# Mutational analysis of a minibinder against Bifidobacterium Cas2

The target was the CRISPR-associated endoribonuclease Cas2 from Bifidobacterium.

Target sequence: MSDEKRSYLVAYDINDDRRRDHVAKILRCYGERLQYSVFFLRIRPAKMLVVQNLIEVEIDGSTDSVVVCFLGKEEQAREGMSFLGRREYSDLTIPTVI

Starting binder sequence: GREALREEAKELFKQVVDLLMAATEEASFVADLLLYRAFGHYKEGTEESYRQAIGILKEARDHLRAQ

The two are predicted to dock like this:
């Protein structure tokens, strides 16, 4: 649809089972799981604002940690990502890291 | 009161996310716009702004349920 899609990596460390499951559910709506607590999103920036707001509503800011890393356009993200060792992305079409 | 409305809004955000899991791209586009508006009110943090957010969130939920 639009060439304005950008790539983001989202990783979280959330001890509470309910909050952790809800954050994962949000991220599954908008992206793909790379590892147990790491997601890769290819979405427009406006939609990323919605995702971040949904996560903020869910988490406990005093105990939960979520990092969002902007990776740029798809080509930049692909060039900037390396996968070493065992990969949770094994069921995806990405054949080899970078 | 204000806290009760805040918690109601939070629950509605969760309900909308649940419905987005099964939504079409077209339905999710409309819901995303409504979510964006709802967050604007929610972040204002007043009793009235929470009521406005709740109204918008119910609209998003109803839209997604109609799919």

All structures and effects described here were predicted, and none was measured.

## 1. K43E

In summary, K43E left predicted binding essentially unchanged, and the starting design remained the baseline. Lys43, in the binder's second helix, had hydrogen-bonded to target Asn53. Glutamate gave up that bond and brought a like charge near target Glu56, apparently at little cost.

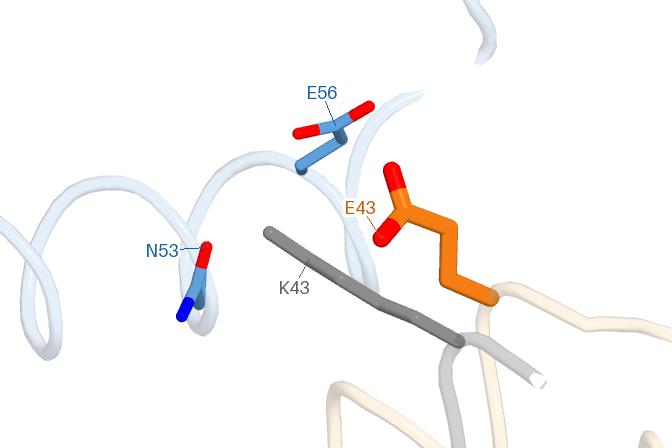
K43E, with the old side chain in gray, the new one in orange, and target Asn53 and Glu56 in blue. Dashes in these pictures mark polar contacts in a single prediction; the text goes by what most predictions agree on, which may be fewer bonds.

## 2. V17Y

On this prediction, V17Y would make binding weaker, and it was not retained. Val17, in the binder's first helix, had rested against target Ile26 and Leu54. Tyrosine could not be placed reliably, so crowding of this hydrophobic patch by its ring was only a plausible explanation.

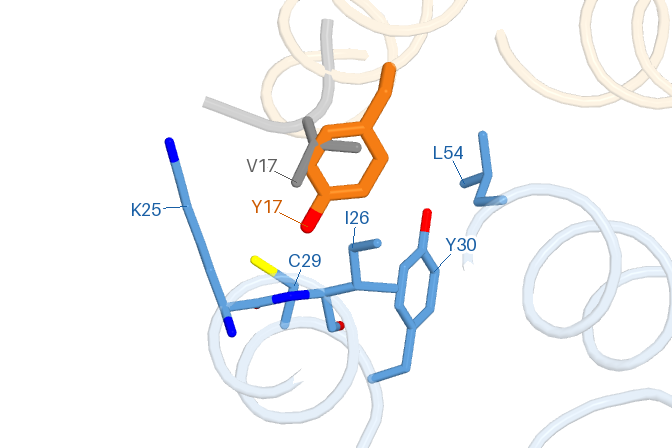
V17Y among target Lys25, Ile26, Cys29, Tyr30 and Leu54.

## 3. F39L

With F39L, the modelled association seemed to hold, and the baseline stood. Phe39, in the binder's second helix, had covered target Asn53, Leu54 and Val57; leucine exchanged Val57 for Val50. Binder Glu25 and Tyr36 also gained contacts with target Ile98 and Val50, respectively. An aromatic ring appeared dispensable here.

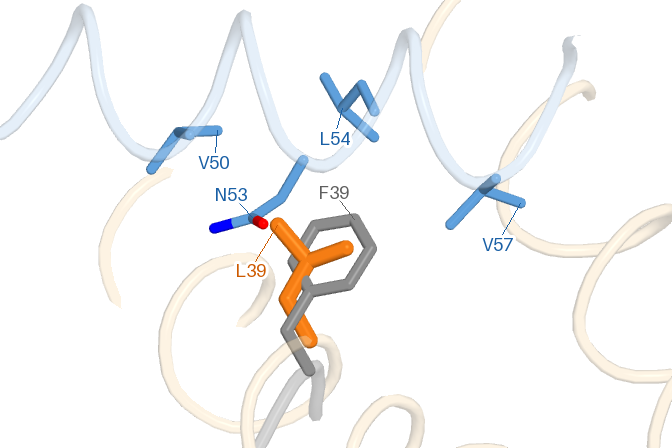
F39L with target Val50, Asn53, Leu54 and Val57.

## 4. K10A

The K10A mutant's predicted affinity decreased, and it was set aside. Lys10, in the binder's first helix, had lain against target Val57, presumably through the hydrocarbon part of its side chain. Alanine may have been too short to do likewise, although its position was uncertain.

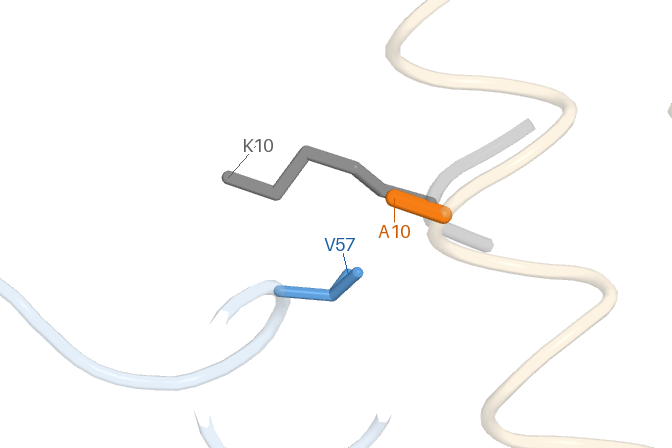
K10A beside target Val57.

## 5. F39A+K43R

For F39A+K43R, predicted binding moved in neither direction, leaving the baseline in place. Binder Ala39 kept contact with target Asn53 but lost Leu54 and Val57, and binder Lys10 also parted from Val57. Binder Arg43 preserved the hydrogen bond to Asn53 and added a salt bridge to target Glu56. That bridge may have offset the lost packing, but neither mutation was examined alone.

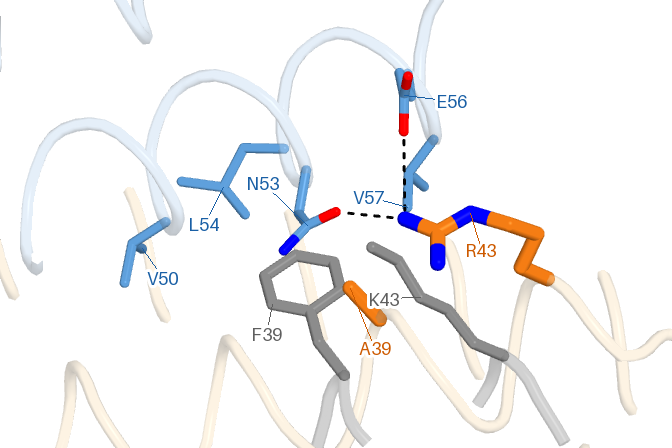
F39A+K43R with target Val50, Asn53, Leu54, Glu56 and Val57.

## 6. Y36V

According to the prediction, Y36V would make binding no different, so tyrosine stayed. Both residues, in the binder's second helix, merely grazed target Val50, which suggested that the smaller side chain had little to lose.

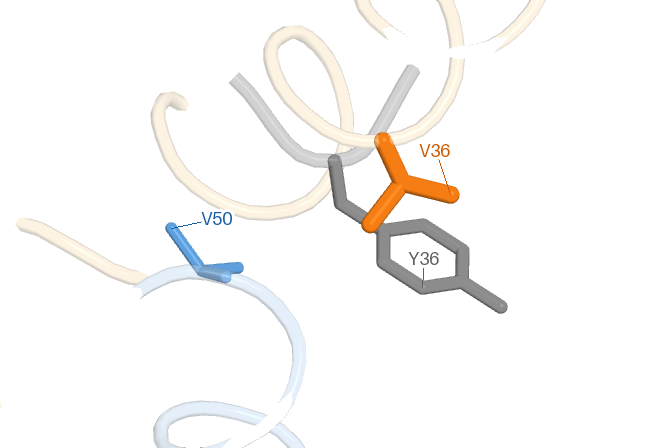
Y36V beside target Val50.

## 7. M21P

With M21P, the computed association seemed to improve greatly, and this mutant became the baseline. Met21, late in the binder's first helix, had contacted target Lys25 and Cys29. Proline touched only Cys29, while binder Asp32 gained contact with target Val50. Proline usually disrupts helices, but near a helix end its compact, rigid ring may have let the binder settle differently. The contacts alone did not explain so large a gain.

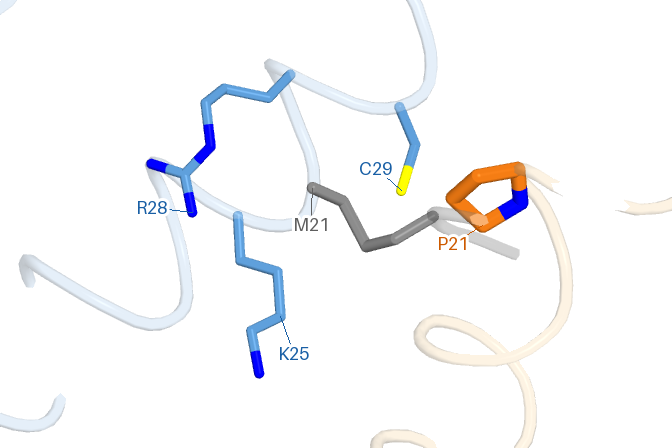
M21P with target Lys25, Arg28 and Cys29.

## 8. L20I+E25Q

The L20I+E25Q mutant's predicted affinity decreased sharply, and both mutations were discarded. In the binder's first helix, Ile20 brushed target Tyr30 just as leucine had. In the second, Gln25 lost glutamate's marginal contact with target Arg44. Either a β-branched residue within a helix or the loss of negative charge near arginine could have been costly, but these faint contacts did not settle the cause.

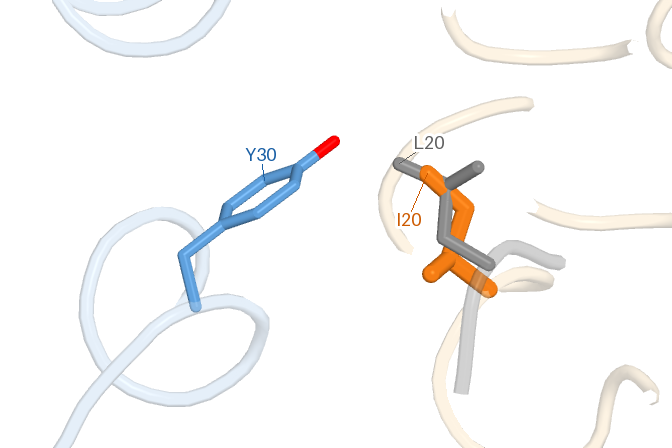
L20I beside target Tyr30.

## 9. K14R

For K14R, the direction of predicted binding was steeply upward, and the mutation joined M21P in the baseline. Lys14, in the binder's first helix, had leaned against target His22 and hydrogen-bonded to it. Arginine kept both interactions and added a salt bridge to target Glu58, which lysine had made in the starting design but not after M21P. Its broad guanidinium group probably served both partners more easily.

Elsewhere, binder Phe39 traded target Glu56 for Val50 and Leu54, binder Lys43 bonded to target Asn53, and binder Leu35 left Val50.

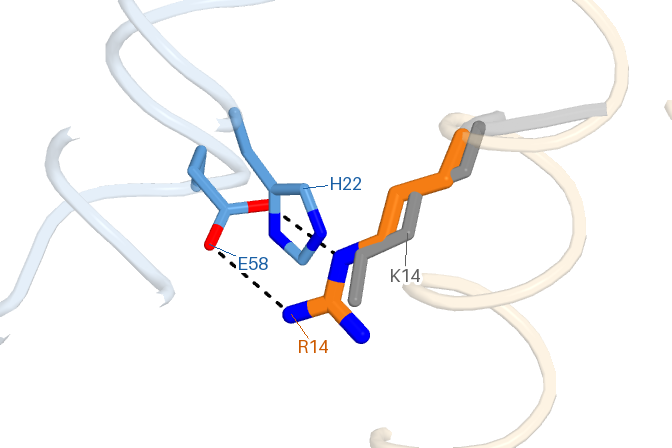
K14R with target His22 and Glu58.

## 10. Y36W

On this prediction, Y36W would leave binding about the same, and it was not adopted. Binder Tyr36 by now lay against target Leu49 and Val50 and hydrogen-bonded to the backbone of target Ala46. Tryptophan kept the packing without the bond, and binder Asp32 lost Val50. The hydroxyl group therefore seemed to contribute little.

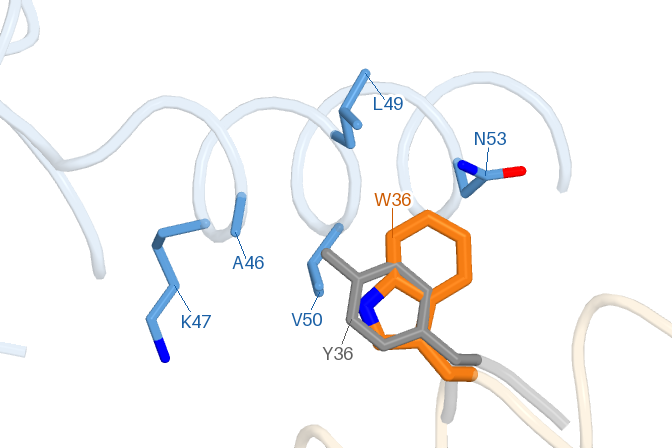
Y36W among target Ala46, Lys47, Leu49, Val50 and Asn53.

## 11. V17I

With V17I, the modelled association seemed to deteriorate severely, and valine was kept. Binder Ile17 retained target Leu54 but met Tyr30 instead of Ile26. The second-helix rearrangements that had accompanied K14R, at binder Leu35, Phe39 and Lys43, were reversed. Together with V17Y, this suggested a site with no room for even one extra carbon.

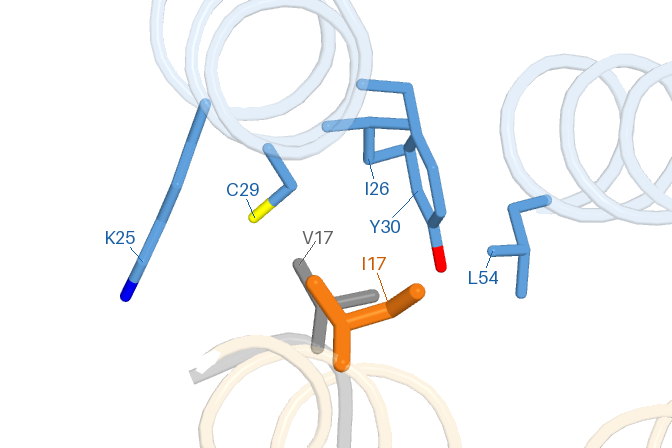
V17I among target Lys25, Ile26, Cys29, Tyr30 and Leu54.

## 12. D18Y

The D18Y mutant's computed affinity fell far below that of the baseline, which was retained. Asp18, in the binder's first helix, had formed a salt bridge with target Lys25. Tyrosine lay against the same lysine, but neutral contact apparently could not replace the charge pair.

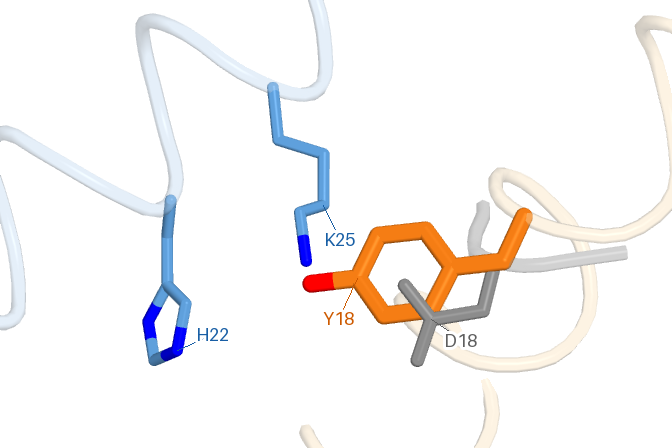
D18Y with target His22 and Lys25.

## 13. F39N

F39N sent predicted binding steeply downward and was not carried forward. Binder Phe39 had spanned target Val50, Asn53, Leu54 and Val57, whereas asparagine reached only Asn53, hydrogen-bonding to it. Binder Ser28 lost its bond to target Lys47, although binder Phe13, Asp32 and Leu35 gained contacts.

Because leucine had been tolerated, as had alanine alongside K43R, polarity beside a hydrophobic surface seemed a likelier cause than size alone. Those mutants, however, had been made on an earlier baseline.

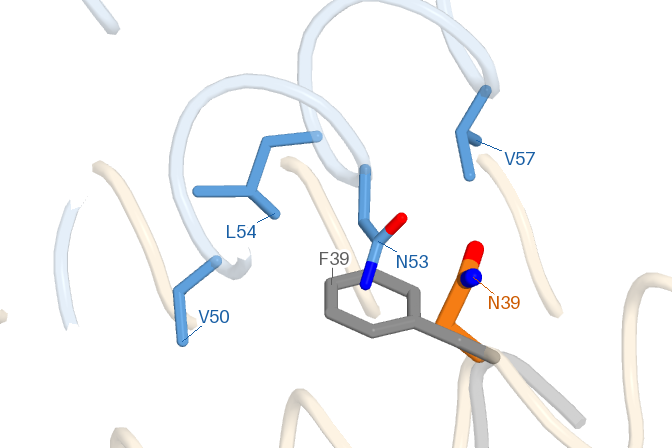
F39N with target Val50, Asn53, Leu54 and Val57.

## 14. K43I

As modelled, K43I would make no appreciable difference to binding, and lysine remained. Binder Ile43 lost the hydrogen bond to target Asn53 and found no lasting partner, while other contacts were both gained and lost. As with K43E, the bond appeared expendable.

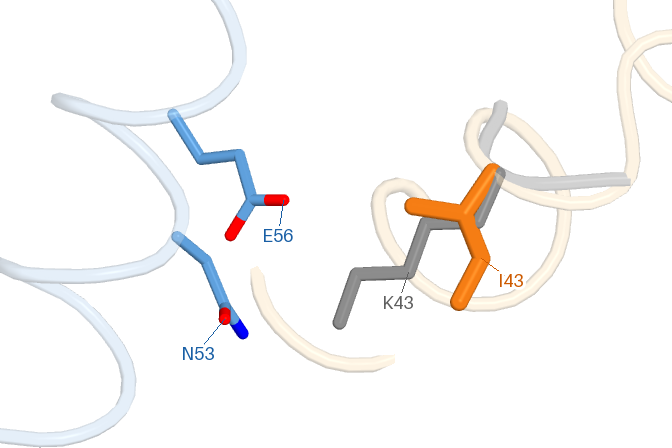
K43I with target Asn53 and Glu56.

## 15. Y42L

With Y42L, the predicted association seemed to deteriorate greatly, and the baseline stood. Tyr42, in the binder's second helix, had rested on target Val57, as had binder Lys10. Leucine may have lacked the ring's reach, but it could not be positioned with enough certainty to tell.

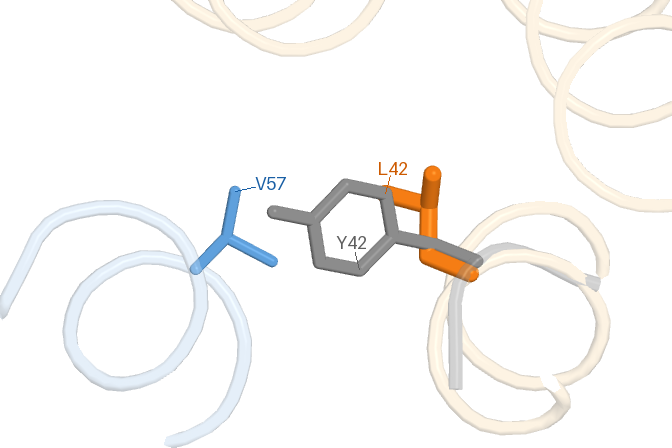
Y42L beside target Val57.

## 16. S28A+F29D

The S28A+F29D mutant's predicted affinity increased, making it the new baseline. Early in the binder's second helix, Ala28 gave up serine's hydrogen bond to target Lys47 and only skimmed that residue. Binder Asp29 replaced a phenylalanine that had no stable partner, and formed salt bridges with target Arg44 and Lys47. Charge complementarity was a plausible source of the gain, though neither mutation was isolated.

Binder Phe13 and Arg14 also gained packing against target Leu54 and Glu58, respectively. Binder Asp32 bonded to target Tyr30 but lost packing with Lys47, and binder Phe39 withdrew from target Val50 and Leu54.

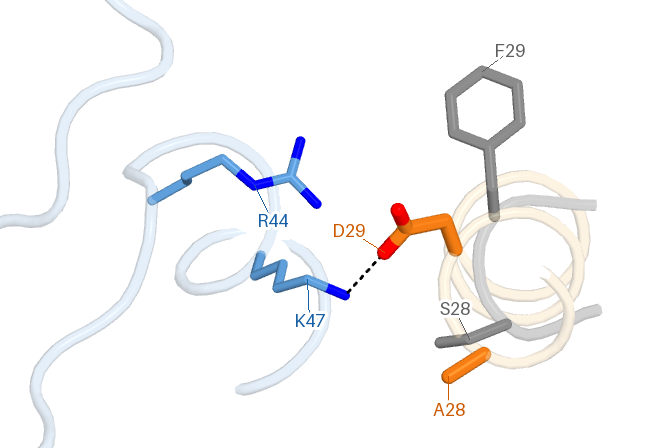
S28A+F29D with target Arg44 and Lys47.

## 17. T24S+F39Y

For T24S+F39Y, predicted binding showed no clear shift, and the baseline was kept. Neither threonine nor serine at position 24, in the binder's loop, engaged the target steadily. Binder Tyr39 met target Asn53, Glu56 and Val57 as phenylalanine had, suggesting that a hydroxyl was tolerated when the nonpolar ring remained.

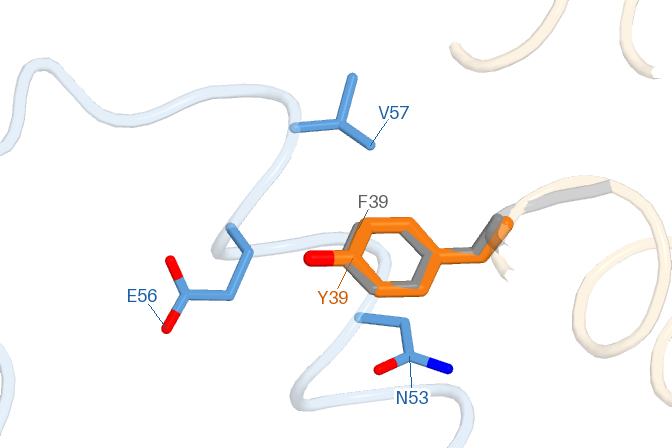
F39Y with target Asn53, Glu56 and Val57.

## The final design and the target's preferences

The best design was M21P+K14R+S28A+F29D. It was predicted to bind far better than the starting design, and its interface was modelled with confidence.

Final binder sequence: GREALREEAKELFRQVVDLLPAATEEAADVADLLLYRAFGHYKEGTEESYRQAIGILKEARDHLRAQ

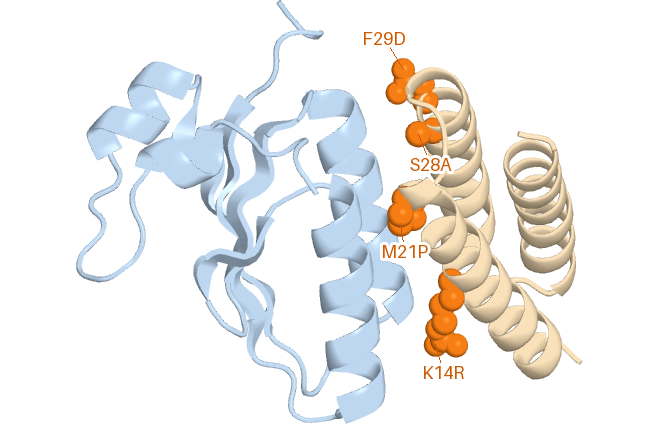
The final complex, with the target in pale blue, the binder in pale orange and the side chains that differ from the start as orange spheres.

The predictions favored a closely fitted hydrophobic centre. Binder position 17 suited a small valine against target Ile26 and Leu54, and position 21 a proline against target Cys29. Target Val57 was best served by a long side chain at binder position 10 and an aromatic one at 42. Binder Phe13 and Leu35 added to this surface but were never varied.

Around that centre, the predictions favored complementary charges: binder Arg14 with target Glu58 and neighbouring His22, binder Asp18 with target Lys25, and binder Asp29, introduced with Ala28, with target Arg44 and Lys47. Binder Asp32, also never varied, paired with Lys47 too.

Binder positions 36 and 43 were permissive, and position 39 accepted several largely nonpolar side chains. The predictions argued against enlarging Val17, trimming Lys10 or Tyr42, removing the charge of Asp18, placing a small polar residue such as asparagine at 39, or combining L20I with E25Q.